# Side-chain changes in an antibody Fv against a HicB-like protein

The target is the HicB-like antitoxin of toxin-antitoxin system domain-containing protein from Bradyrhizobium.

Target sequence: MDVTYYVALPFVIADDGLAAGEAVECLSANAAVMRAEALSRKPGCAGAVAFSRTGDPSSGDFSDAKLIRKFGEVPDDLSTL

Starting heavy chain (HC) and light chain (LC), each numbered sequentially: VH: QVQLQESGPGLVKPSETLSLTCTVSGFSSTGKLGHWVRQAPGKGLEWLGVIDAGGDTSYNTPFTSRLTISVDTSKNQFSLKLSSVTAADTAVYYCARGTKLTLEHWGQGTLVTVSS VL: EIVLTQSPDFQSVTPKEKVTITCRASQSVGDYLHWYQQKPDQSPKLLIKHASTLESGIPSRFSGSGSGTDFTLTINSLEAEDAATYYCQQSRDPQFTFGQGTKLEIK

All structures and outcomes here are computed, with each verdict resting on a score for the predicted interface instead of a measurement.

## HC T57I and HC T99A

Together, HC T57I and HC T99A are predicted to be harmful relative to the starting design, the initial reference. The two threonines only graze target L27 and E25, respectively. Each change removes a hydroxyl group, but the candidate has no reliable modelled placement, so the cause is unresolved.

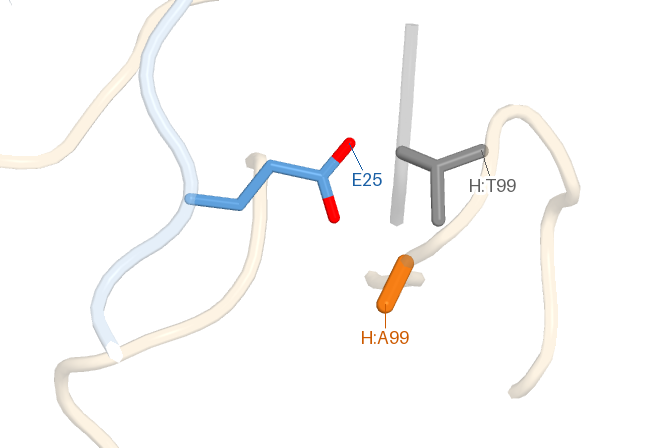
HC T99A beside target E25, with the old side chain in gray, the new one in orange and the target in blue. Here and below, any dashes link polar atoms that lie close in one sampled model; a bond that most other predictions lack is treated as absent in the text.

## LC D31T

LC D31T is superior by the score and becomes the reference. The aspartate hydrogen-bonds to target S58 but lies close to target D56, another negative charge. Neutral threonine keeps only a light touch on S58. Relief of charge repulsion probably outweighs the lost hydrogen bond.

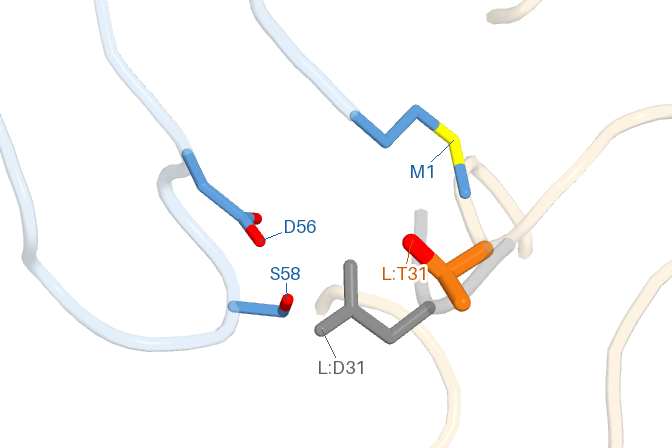
LC D31T with target M1, D56 and S58.

## HC D52N and HC L101P

The candidate with HC D52N and HC L101P is far inferior by the score. In the reference, HC D52 rests against target C26 and L27 and hydrogen-bonds to the L27 backbone, while HC L101 meets target V3 and P57. The new complex cannot be modelled with confidence. Asparagine removes a charge and proline restricts the CDR-H3 backbone, and either could be responsible.

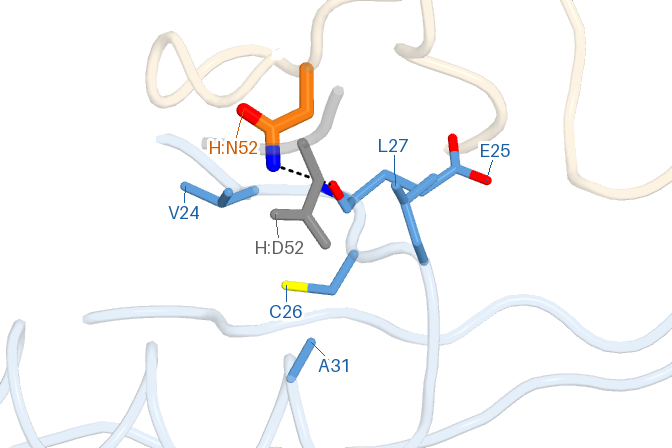
HC D52N with target V24, E25, C26, L27 and A31.

## HC T30N and HC L101Y

Pairing HC T30N with HC L101Y is predicted to be very harmful. HC N30 keeps the backbone hydrogen bond to target E22 but loses the side-chain one. HC Y101 retains target V3, leaves P57, and engages Y5 and the T4 backbone. Meanwhile HC K100 loses its hold on target V3, T4 and Y5, and HC T99 settles against Y5. The bulky ring may displace the neighbouring lysine, although the two changes are not separated.

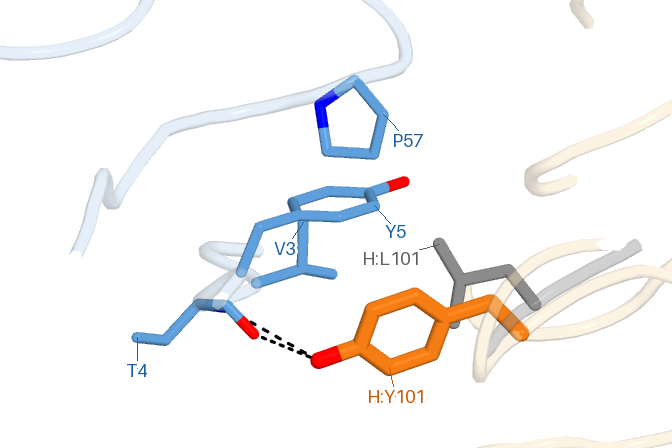
HC L101Y with target V3, T4, Y5 and P57.

## HC S58N and HC T99S

HC S58N with HC T99S is predicted to be helpful, and both enter the reference. Before and after, HC position 58 brushes target L27, and HC position 99 brushes target Y5 and E25. New packing appears elsewhere, between LC R92 and target M1. The local contacts do not explain the gain, and neither change can be credited alone.

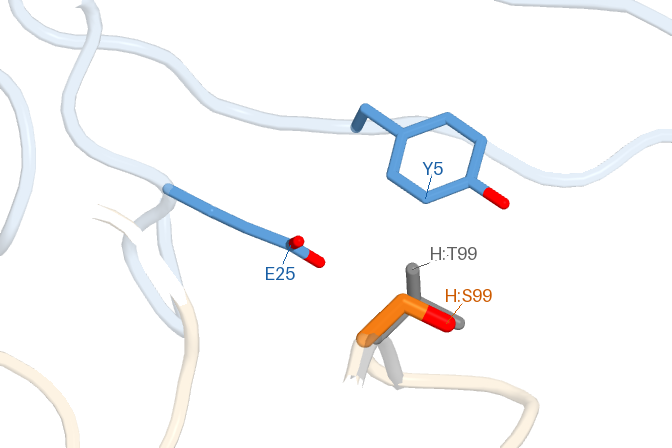
HC T99S with target Y5 and E25.

## HC L101W

By the score, HC L101W is far inferior to the reference. Tryptophan trades leucine's contacts with target V3 and P57 for Y5 and F62, and LC Y32 stops packing against target M1. Both side chains are hydrophobic, so the likely problem is shape: the large indole seems unable to sit where leucine does.

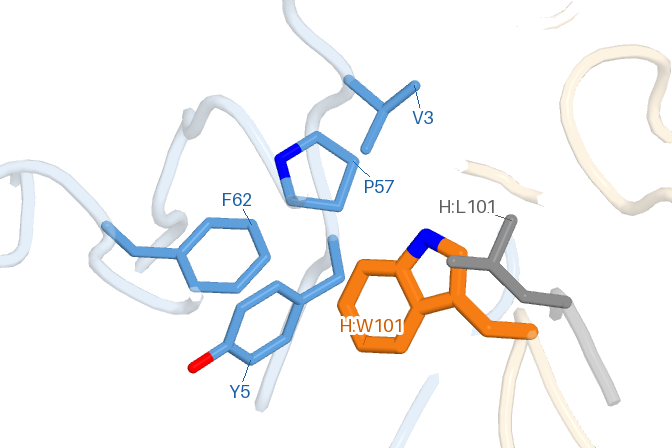
HC L101W with target V3, Y5, P57 and F62.

## HC G31F

The change HC G31F is predicted to be strongly harmful. The glycine backbone in CDR-H1 hydrogen-bonds to target E22 and to the backbone of E25, whereas phenylalanine merely skims E25. HC T30 gains contact with target A23 but loses its backbone bond to E22, and LC Y32 loses a bond to the target V3 backbone. The phenyl ring apparently disturbs the close approach of the two main chains.

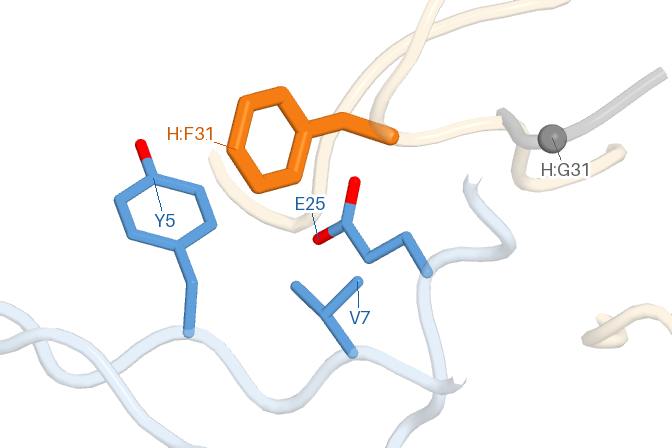
HC G31F with target Y5, V7 and E25, the old binder overlaid on the new pose.

## LC Y32L

With LC Y32L, the candidate is far superior by the score and takes over as the reference. Tyrosine lies against target M1, V3 and P57 and hydrogen-bonds to the backbones of M1 and V3. Leucine keeps only the packing with M1 and V3. The shorter list of contacts does not itself explain the gain. A compact aliphatic side chain may fit these nonpolar residues better, with no hydroxyl to strip of water.

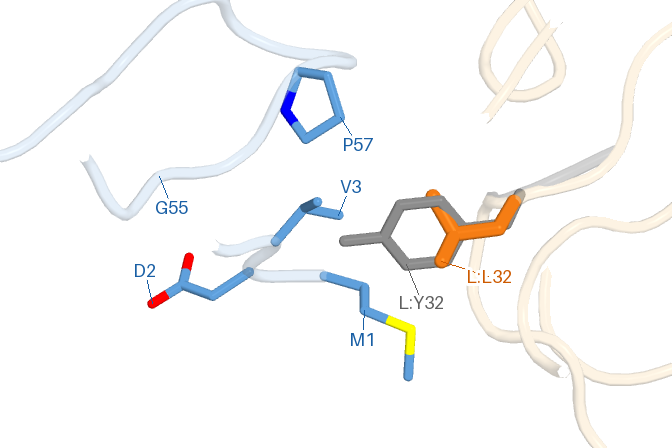
LC Y32L with target M1, D2, V3, G55 and P57.

## HC K100M and LC E55Q

Combining HC K100M and LC E55Q is predicted to be harmful. Methionine preserves lysine's packing with target Y5 and its backbone bond to E25, but loses the V3 contact and the hydrogen bond to the T4 backbone. LC position 55 has no consistent target contact in either form. The missing lysine amino group is thus the likelier cause, though it is not tested alone.

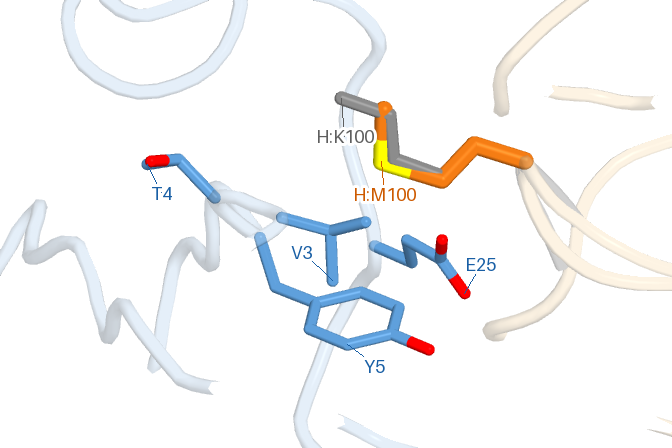
HC K100M with target V3, T4, Y5 and E25.

## HC G31P and HC D56S

HC G31P plus HC D56S is far inferior by the score. Proline, which has no backbone NH to donate, loses glycine's bonds to target E22 and E25 and only grazes V24. The backbone bond from HC T30 to target E22 also disappears. HC position 56 stays marginal, near target L27 and A31, so suspicion falls mainly on the proline.

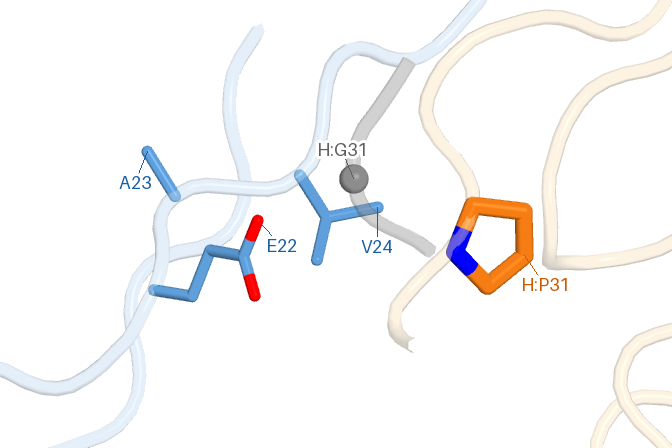
HC G31P with target E22, A23 and V24.

## HC G31P and HC L101I

Joined with HC L101I, HC G31P is predicted to be very harmful. Proline again loses the bonds to target E22 and E25, and here HC T30 loses its side-chain bond to E22. Isoleucine keeps target V3 and P57 but misses Y5, which leucine reaches in the current reference. The proline could account for the result, leaving the effect of isoleucine uncertain.

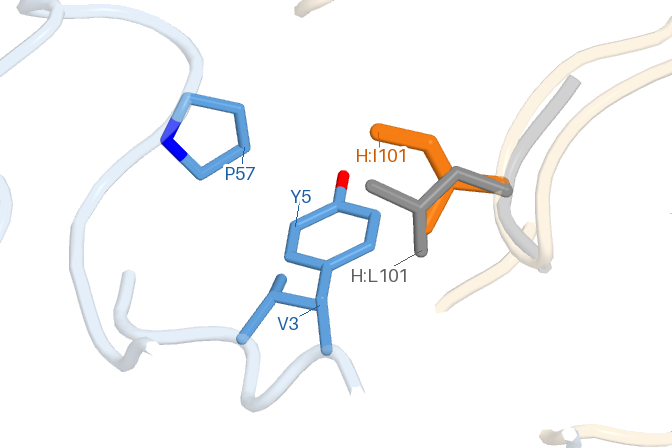
HC L101I with target V3, Y5 and P57.

## HC L33T and LC G30E

A candidate bearing HC L33T and LC G30E is much inferior by the score. HC L33 lies against target E25 and L27, while LC G30 scarcely reaches target M1. Shorter, more polar threonine might weaken the packing that leucine provides, but no dependable model of the new complex supports blaming either change.

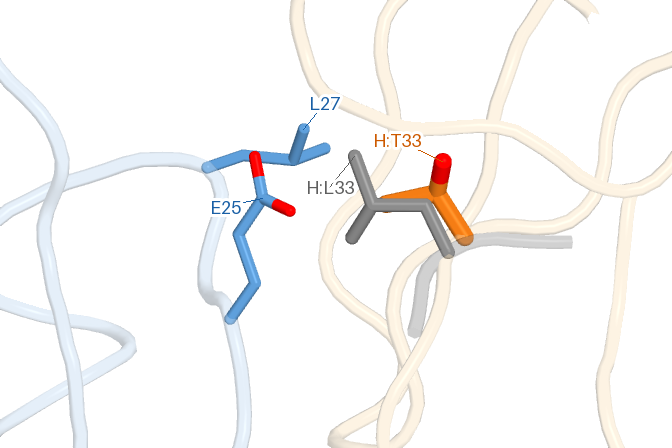
HC L33T with target E25 and L27.

## HC D52E and LC T31S

HC D52E and LC T31S are jointly predicted to be highly harmful. Glutamate keeps aspartate's contacts with target C26 and L27, including the hydrogen bond, and serine remains loosely beside target M1, D56 and S58. However, HC V50 loses its packing against target L27. The longer acid may push CDR-H2 out of position, although this only partly explains so large a drop, and the serine may contribute.

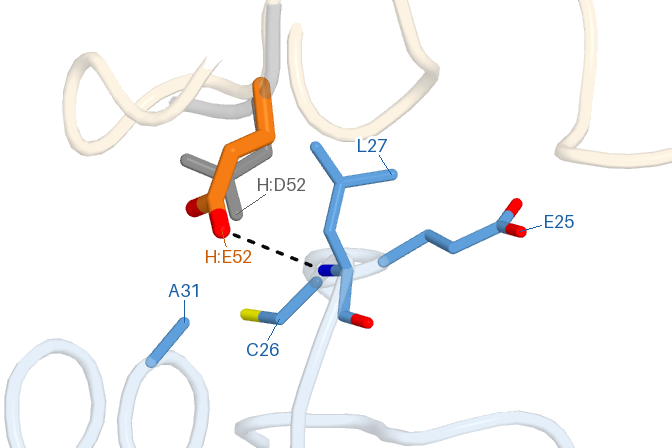
HC D52E with target E25, C26, L27 and A31.

## HC T30G

HC T30G is predicted to be harmless, but brings no clear gain and is not carried forward. Threonine bonds to target E22 through both backbone and side chain, while glycine makes only a glancing contact. These bonds seem to add little, perhaps because water can satisfy the same polar groups.

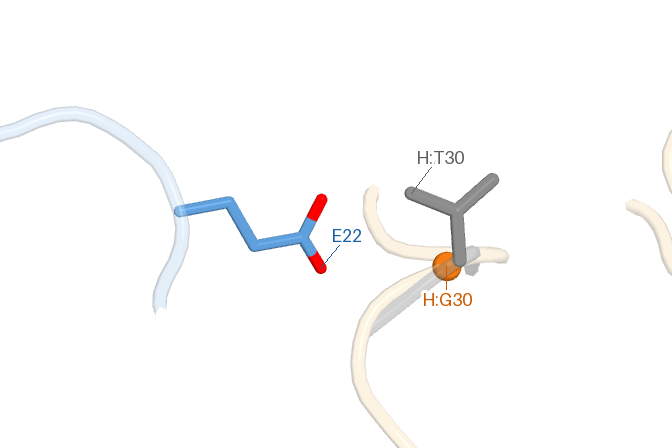
HC T30G with target E22.

## HC S29R

By the score, HC S29R is about level with the reference, which stays in place. Serine brushes target E22, and arginine brushes E22 and A23. No salt bridge appears, which suggests that a positive charge near this acid is not enough to help.

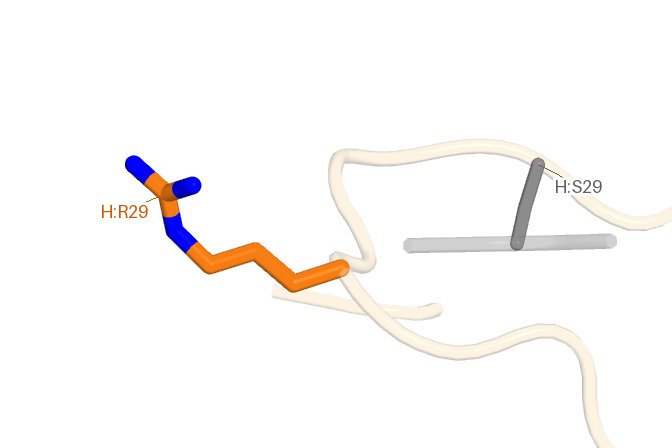
HC S29R with the old binder overlaid on the new pose and no target residue near enough to draw.

## HC G31H

The change HC G31H is predicted to be harmless, and the reference keeps its glycine. Histidine retains the main-chain bond with target E25, adds one with A23, and rests against E22 and V24. HC positions 30 and 31 lose their hydrogen bonds to target E22, while HC T30 gains packing with target A23. Unlike phenylalanine and proline, histidine preserves the backbone pairing, which may be why it is tolerated despite its size.

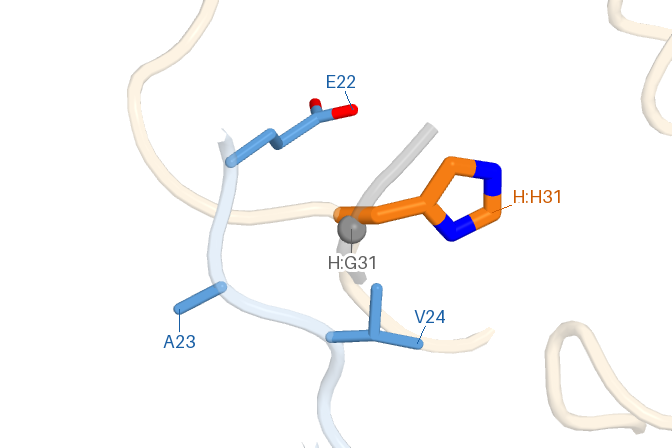
HC G31H with target E22, A23 and V24.

## HC T57L and LC H50I

HC T57L with LC H50I is far inferior by the score. HC position 57 still only skims target L27, LC position 50 still lies against target P57 and S58, and HC D56 gains packing with target A31. Both changes replace a polar side chain with a hydrocarbon, but the contacts do not account for the decline.

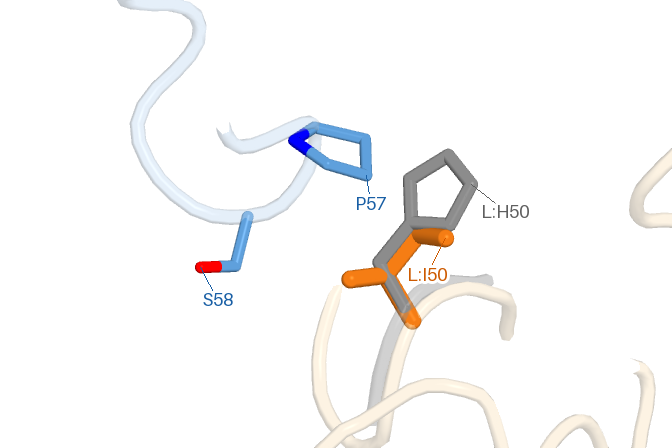
LC H50I with target P57 and S58.

## The final design and what the target favors

The best design is the reference established by LC Y32L, which also carries LC D31T, HC S58N and HC T99S. It is far superior to the start by the score, and its interface is predicted with confidence.

Final sequence: VH: QVQLQESGPGLVKPSETLSLTCTVSGFSSTGKLGHWVRQAPGKGLEWLGVIDAGGDTNYNTPFTSRLTISVDTSKNQFSLKLSSVTAADTAVYYCARGSKLTLEHWGQGTLVTVSS VL: EIVLTQSPDFQSVTPKEKVTITCRASQSVGTLLHWYQQKPDQSPKLLIKHASTLESGIPSRFSGSGSGTDFTLTINSLEAEDAATYYCQQSRDPQFTFGQGTKLEIK

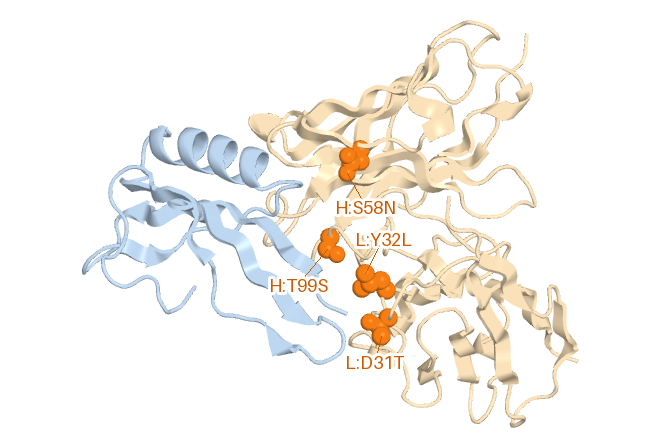
The whole final complex, with the target in pale blue, the binder in pale orange and side chains that differ from the start as orange spheres.

The predictions favor medium-sized aliphatic side chains against the target surface formed by M1, V3, Y5 and P57. Leucine suits both LC position 32 and HC position 101, where the aromatic alternatives tried fare much worse. Beside them, HC K100 supplies a long chain for packing and a hydrogen-bond donor for the target T4 backbone, while LC R92 meets target M1. Near target D56, LC position 31 does better with neutral threonine than with aspartate.

Along the target loop from E22 to L27, the predictions favor backbone pairing between HC position 31 and target E25. Glycine or histidine allows it, whereas phenylalanine and proline are best avoided. HC positions 29 and 30 appear more forgiving.

Around target L27, the favored arrangement has hydrophobic HC L33 and HC V50 together with the short acid HC D52, and LC H50 covers target P57 and S58. The evidence for these residues, as for HC K100, comes from contacts and paired changes, so keeping them is the cautious choice even though their separate contributions are unknown.